Biochemist: The target is UPF0102 protein ELI_05985 from Erythrobacter litoralis: MKRQIAERSGRDGERRAALWLRAKGWSILAQRVKTPRGEIDLVAKRGKLVAFVEVKWRKTRAELDHAIDEYRLSRVAAAAEAIAHDYAQDGEDYRIDVILLAPGSFPRHIANAWQP

The starting antibody Fv is: VH: QVQLVQSGAEVKKPGSSVKVSCKASGGNSLFYIINWVRQAPGQGLEWMGGIFIILDFANYAQKFQGRVTITADKSTSTAYMELSSLRSEDTAVYYCARPPEELQDSEFVLAVWGQGTTVTVSS VL: QSVLTQPPSASGTPGQRVTISCSGSSSDLRYLIINWYQQLPGTAPKLLIYDNNKRPSGVPDRFSGSKSGTSASLAISGLQSEDEADYYCAASGRSSPDLVFGGGIKLTVL

This is the structural model for those sequences.
Amino acid sequence: MKRQIAERSGRDGERRAALWLRAKGWSILAQRVKTPRGEIDLVAKRGKLVAFVEVKWRKTRAELDHAIDEYRLSRVAAAAEAIAHDYAQDGEDYRIDVILLAPGSFPRHIANAWQP
Amino acid sequence: QVQLVQSGAEVKKPGSSVKVSCKASGGNSLFYIINWVRQAPGQGLEWMGGIFIILDFANYAQKFQGRVTITADKSTSTAYMELSSLRSEDTAVYYCARPPEELQDSEFVLAVWGQGTTVTVSS
Amino acid sequence: QSVLTQPPSASGTPGQRVTISCSGSSSDLRYLIINWYQQLPGTAPKLLIYDNNKRPSGVPDRFSGSKSGTSASLAISGLQSEDEADYYCAASGRSSPDLVFGGGIKLTVL
């Protein structure tokens, strides 16, 4: 289909994840945020919930089975904690989410992927 | 309440195509994947593909790639499934289905189902 | 055609508890979310359980779901004659296809 989101490399993956989130009603507050504790791919907000999003792209659907790396998520969580006060105001919650992308598949949004 | 209403039964000859419609009313179906699931007589359920209507973004089960085309009309909140090169084993009930309104992030939790469309392929 | 395996049939008597199983043959099931559907003859499927163990509004609490390792179960307590139906497990996954159904199991209430 001419207007389908094309699956691409990791940088195109972040752009596709942002488009998907916007279509699902999320506002994208920031992209590729550098912090003292690492980089966060996307920061998104819907209502009173802020999601710090790790985007993982793979060449094939099968490779998505190995896309989640708990060490990497722990670093994303540390980065998110360092900057959470800039995005989640009083009365607002934040969480760590993952979006998985591969050609020929819908984006897979894994909510609350990091639970300490 | 969200409802999905499908087009009527069809009788088709081998080698032809069929196009089934699924009209959504109530709720915000533009922001959910409309899934297509079929069931041959005496057989189980089989996912064929789906479309995220607002982005006009469709994907298909590998078994049906090349034969199925899923499209939508945003202005009427209607999804369409077209299956080509029909064979007798394509005789089935074809359903559309989507997630419940409360679970916007759960794209494959199929709470709302159409009534089904019987497609019979015979010579 | 399915990575989810269900026995073809099961039976129980009114008032008893029956457990319907759904098993996978790969590590993909461990990372998947399992949903359950009931299908009465001549009708569309109905969602019974989502996210492994949650009930949608309107589903009686005598239906429960669980998942362990590569296996999932639907339990029906206080079995009633209207529970006679086909039951399907389904999983959403990262690999192809995006949604997979088990083969279904016919429950007979004796």

Structural biologist: All structures and binding changes here are computed predictions, with no measurement to confirm them.

Biochemist: Numbering sequentially along the heavy (HC) and light (LC) chains, the first step is LC D98M in CDR-L3. Asp98 hydrogen-bonds to target Ser105. What happens?

Structural biologist: The substitution is predicted to be very harmful. No reliable pose emerges, so I can only infer that this site prefers a polar or charged group.

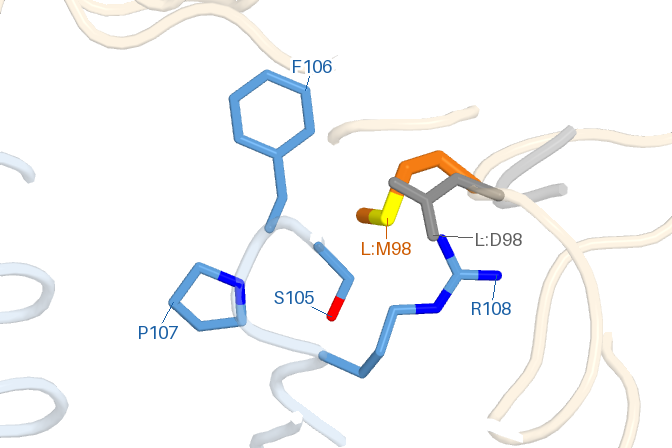
LC D98M near target Ser105 and Arg108, with the old side chain gray, the new orange and the target blue. Only one of the repeated predictions is pictured each time, with dashes for its possible hydrogen bonds; the discussion ignores those that don't recur across predictions.

Biochemist: What about HC N59H with HC D105N? Asn59 in CDR-H2 rests on target Gly104, Ser105 and Phe106; Asp105 in CDR-H3 forms salt bridges with target Arg46 and Arg95.

Structural biologist: Together they are predicted to be very harmful, leaving no dependable pose. Added bulk or lost charge could be responsible.

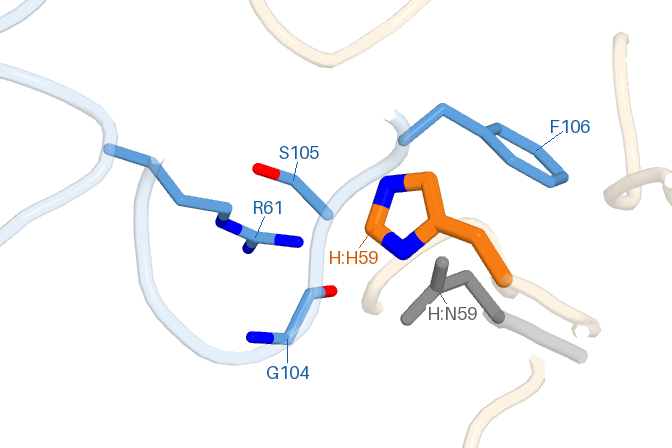
HC N59H near target Gly104, Ser105 and Phe106.

Biochemist: And HC D105E alone, at those same salt bridges?

Structural biologist: It is predicted to be slightly helpful and becomes the reference, the design that later steps build on. Glutamate keeps both bridges and also touches target His109, probably through its longer reach.

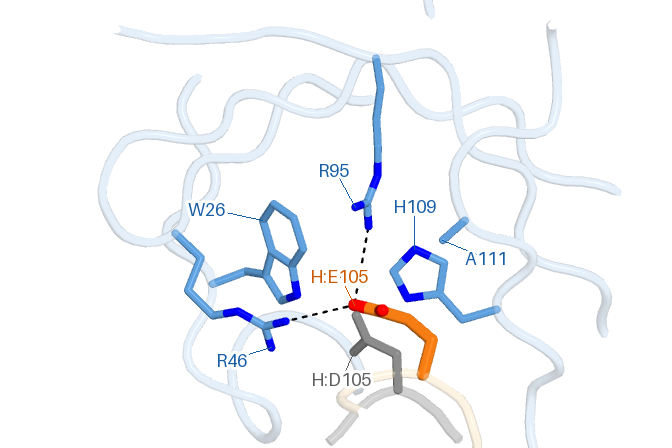
HC D105E with target Arg46, Arg95 and His109.

Biochemist: LC Ser95 in CDR-L3 hydrogen-bonds to target Asp65. How does S95T fare?

Structural biologist: It is predicted to be harmless, without gain, so the reference stays. Threonine's hydroxyl preserves the bond, which may explain the tie.

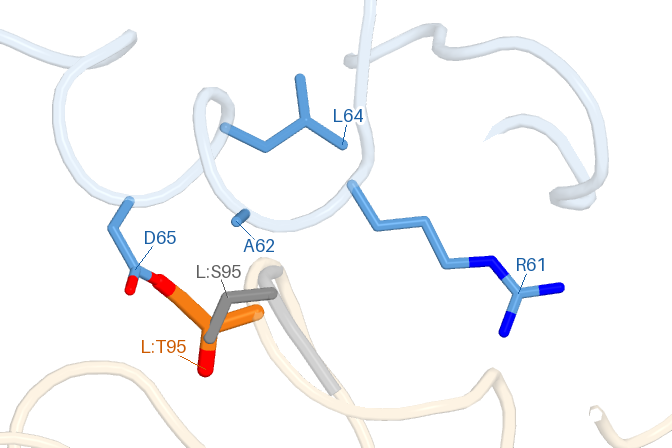
LC S95T near target Ala62 and Asp65.

Biochemist: LC Tyr31 in CDR-L1 lies against target Asp65. What does Y31R do?

Structural biologist: The prediction is no real change, and tyrosine stays. Arginine hydrogen-bonds to target His66 and the Asp65 backbone, but packing lost elsewhere may offset that.

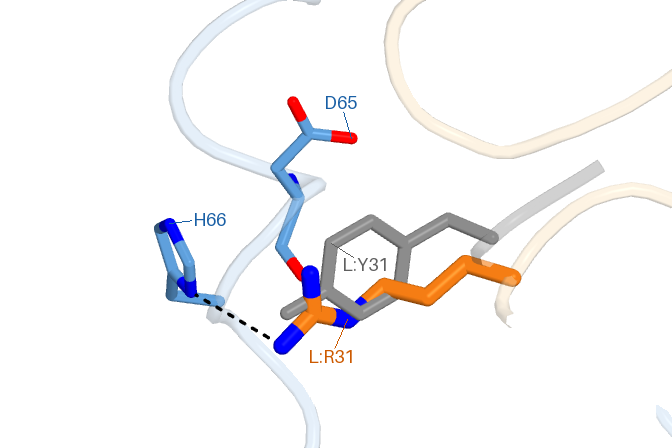
LC Y31R with target Asp65 and His66.

Biochemist: And LC S95Y, replacing the serine bonded to target Asp65?

Structural biologist: That is predicted to be very harmful. Tyrosine contacts target Asp65 and Ile68 without the hydrogen bond, and HC contacts with target Ala23 and Lys24 are lost. The large ring may displace the antibody.

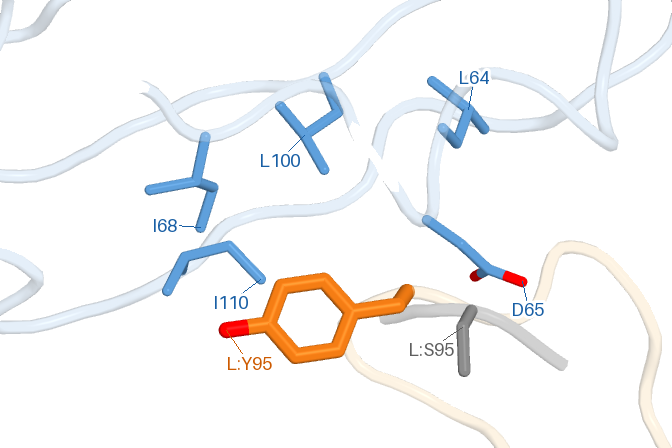
LC S95Y near target Asp65 and Ile68, with the old binder overlaid on the new pose.

Biochemist: Next, HC E105D comes with LC S95T. Glu105 meets target Arg46, Arg95 and His109, while Ser95 bonds to target Asp65.

Structural biologist: The pair is predicted to be harmful. Aspartate keeps both bridges but loses His109, and threonine lacks the Asp65 bond here. Since S95T alone is harmless, shortening Glu105 appears costly in this setting.

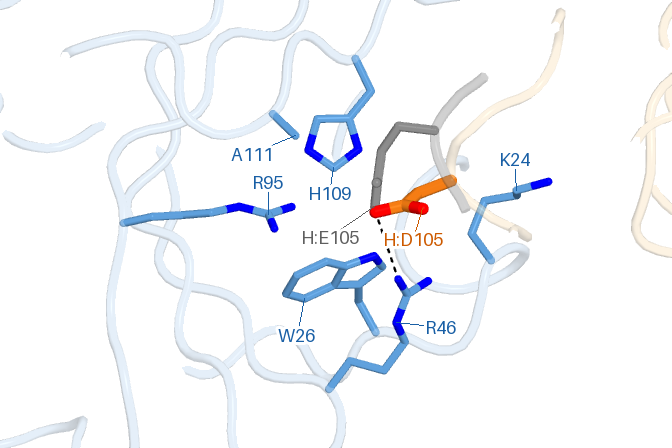
HC E105D with target Arg46, Arg95 and His109.

Biochemist: LC Pro97 in CDR-L3 only grazes target Arg61 and Arg108. What about P97W?

Structural biologist: A very harmful substitution, by prediction. Tryptophan spreads over target Leu64, Leu100, Ser105, Pro107 and Arg108, so its contacts don't explain the result. Proline's rigidity may be needed to shape the loop.

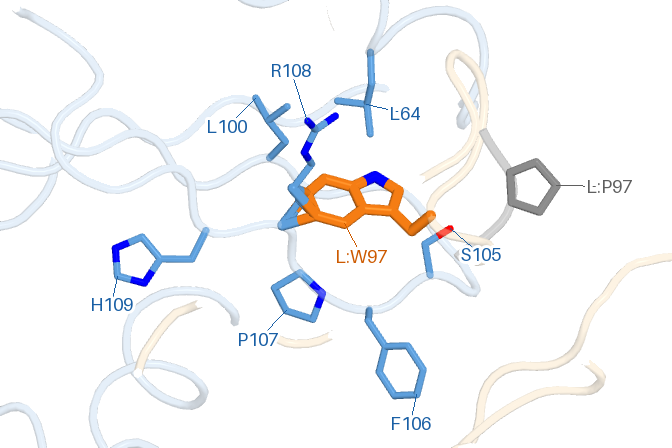
LC P97W among target Leu64, Leu100 and Arg108.

Biochemist: HC Phe108 in CDR-H3 leans on target Phe106. How does F108V turn out?

Structural biologist: It is predicted to be very harmful. Valine loses Phe106 and merely brushes target Arg108, suggesting it is too short to replace the aromatic contact.

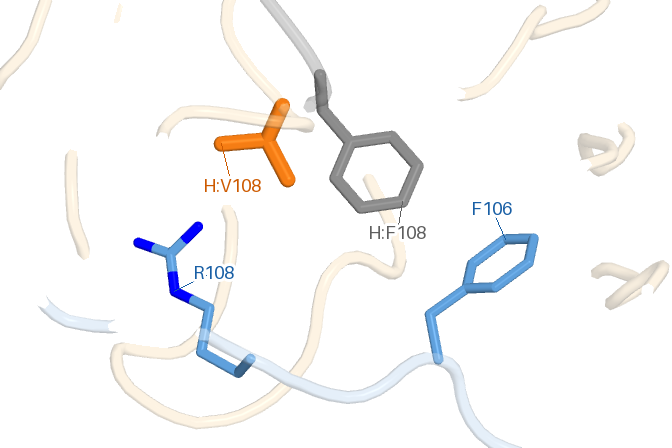
HC F108V with target Phe106 and Arg108.

Biochemist: Returning to LC Tyr31, against target Asp65, what does Y31E do?

Structural biologist: It is predicted to be harmful, though with some doubt. Glutamate finds no lasting contact, perhaps because Asp65 repels it, a problem neither tyrosine nor arginine would have.

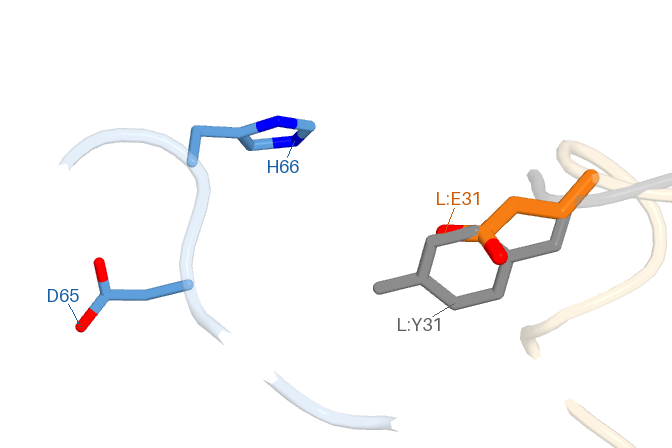
LC Y31E near target Asp65 and His66.

Biochemist: In the reference, HC Asn59 touches target Ser105 and Phe106 and hydrogen-bonds to the Ser105 backbone. And N59L?

Structural biologist: Leucine is predicted to be harmful. It still lies along that loop, but its side chain cannot hydrogen-bond, and HC contacts with target Trp20 and Lys24 are lost. The amide probably helps position the antibody.

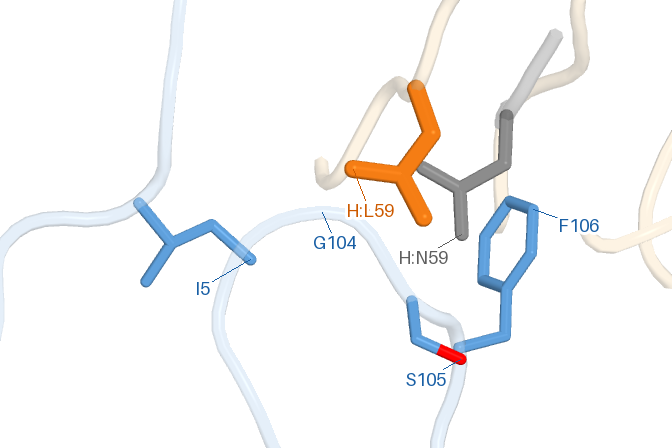
HC N59L with target Gly104, Ser105 and Phe106.

Biochemist: HC Phe57 in CDR-H2 contacts target Phe106. What comes of F57W?

Structural biologist: This is predicted to be helpful, and it joins HC Glu105 in the new reference. Tryptophan reaches target Arg16, Leu19, Trp20 and Pro107. Its broader ring seems to span the largely nonpolar surface between helix and loop.

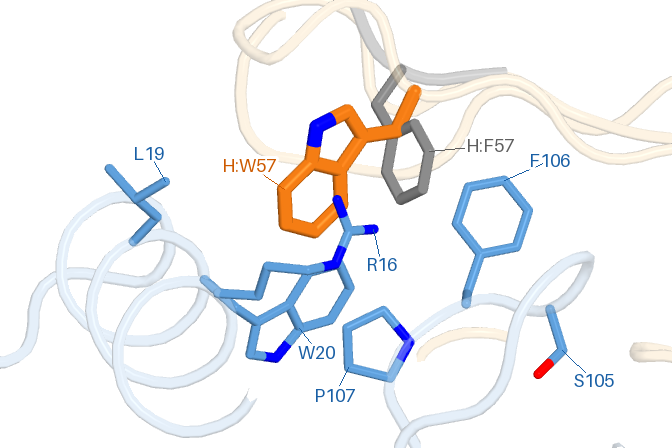
HC F57W with target Arg16, Leu19, Trp20 and Pro107.

Biochemist: Now HC E107D with LC S95T? Glu107 in CDR-H3 touches target Trp20 and pairs with target Lys24; Ser95 touches target Ala62 and bonds to target Asp65.

Structural biologist: The combination is predicted to be harmless but no better, and isn't kept. Aspartate retains both contacts, suggesting either acid serves, while threonine shifts to target Arg61, Leu64 and Ser105.

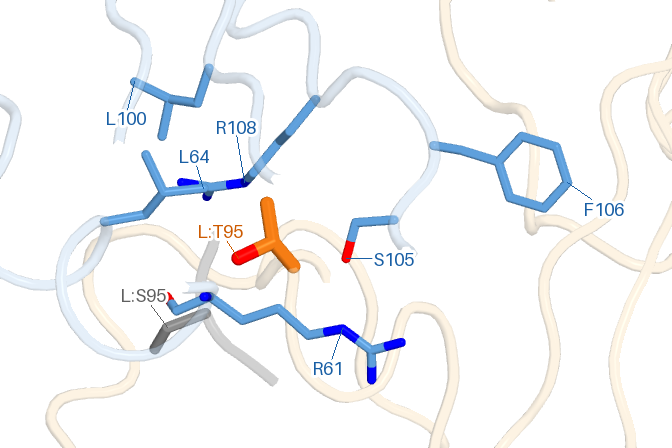
LC S95T near target Arg61, Leu64 and Ser105, with the old binder overlaid on the new pose.

Biochemist: What about HC G50S with HC F52E, in CDR-H2? Gly50 hardly reaches target Phe106, while Phe52 covers target Trp20, Ala23 and Lys24.

Structural biologist: This step is predicted to be very harmful, and no trustworthy pose results. Putting a charge on a nonpolar patch could be costly, as could crowding at position 50; the two can't be separated.

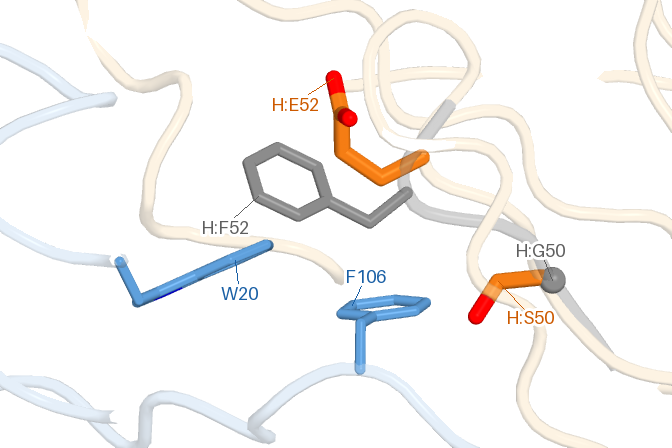
HC G50S and F52E near target Trp20 and Phe106, with the old binder overlaid on the new pose.

Biochemist: HC Ile33 in CDR-H1 sits against target Trp20 and Phe106. And I33V?

Structural biologist: Valine is predicted to be harmless, leaving the reference unchanged. It keeps Phe106 and gives up Trp20, so that contact looks dispensable here.

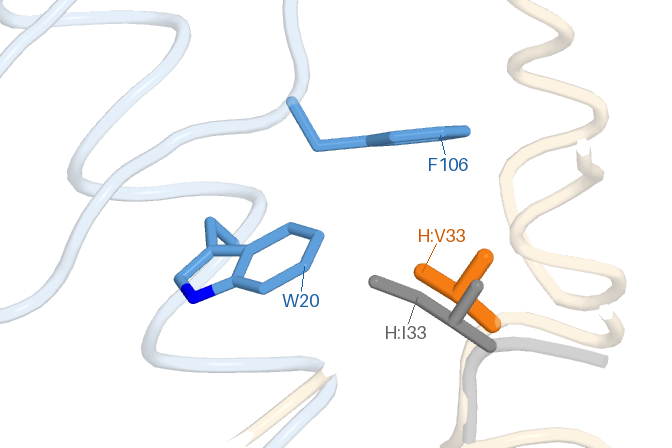
HC I33V with target Trp20 and Phe106.

Biochemist: LC Ser92 in CDR-L3 just skims target Arg108. How does S92Y do?

Structural biologist: It is predicted to be harmful. Tyrosine settles against Arg108, but HC Phe108 loses target Phe106, among other shifts. The local gain may cost better packing elsewhere.

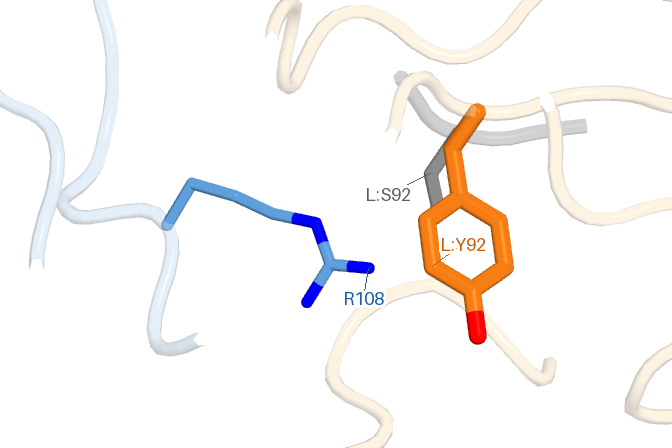
LC S92Y beside target Arg108.

Biochemist: And HC F31S with HC E105D? Phe31 in CDR-H1 touches target Ala23 and makes a backbone hydrogen bond to target Lys24; Glu105 meets target Arg46, Arg95 and His109.

Structural biologist: Together they are predicted to be slightly helpful, and both are kept. Serine retains the Lys24 bond and adds one to the Ala23 backbone, while aspartate bridges only to Arg46. The new bond may outweigh that loss, but neither substitution can be credited alone.

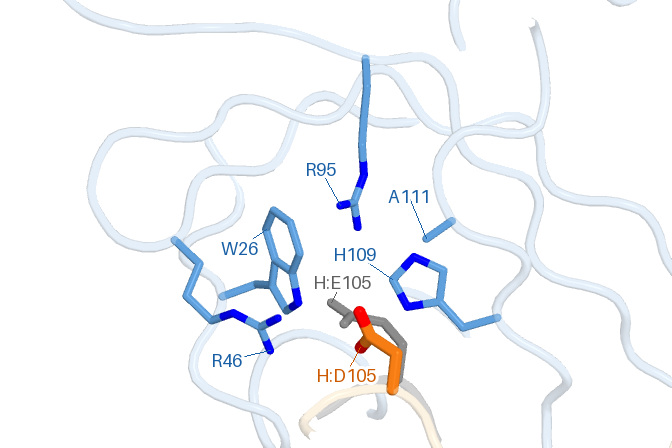
HC E105D near target Arg46, Arg95 and His109.

Biochemist: Which design comes out best overall?

Structural biologist: This latest reference, predicted to bind far better than the start. It carries HC F31S and F57W, with HC Asp105 restored: VH: QVQLVQSGAEVKKPGSSVKVSCKASGGNSLSYIINWVRQAPGQGLEWMGGIFIILDWANYAQKFQGRVTITADKSTSTAYMELSSLRSEDTAVYYCARPPEELQDSEFVLAVWGQGTTVTVSS VL: QSVLTQPPSASGTPGQRVTISCSGSSSDLRYLIINWYQQLPGTAPKLLIYDNNKRPSGVPDRFSGSKSGTSASLAISGLQSEDEADYYCAASGRSSPDLVFGGGIKLTVL

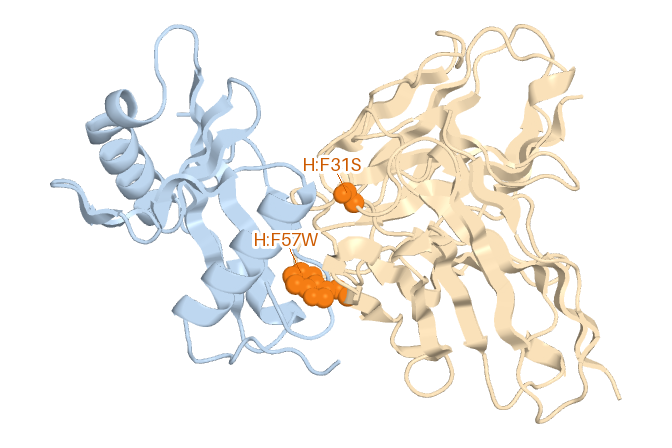
The final complex, target pale blue and binder pale orange, with HC Ser31 and Trp57 as orange spheres.

Biochemist: So what does this target want from a binder?

Structural biologist: The predictions favor aromatic side chains at HC 52, 57 and 108, covering the target's Trp20 helix and Phe106 loop, with tryptophan preferred at 57 and isoleucine or valine at HC 33. They favor acids at HC 105 and 107, facing target Arg46 and Lys24. Compact polar residues supply hydrogen bonds: HC Asn59 and LC Asp98 to the target's Ser105–Phe106 backbone, LC Ser95 to target Asp65, and possibly HC Ser31 to target Ala23.

They disfavor large rings at LC 92, 95 and 97, nonpolar replacements for HC Asn59 or LC Asp98, shrinking HC Phe108, and probably an acid at LC 31. Extra bulk appears useful only where the surrounding contacts survive it.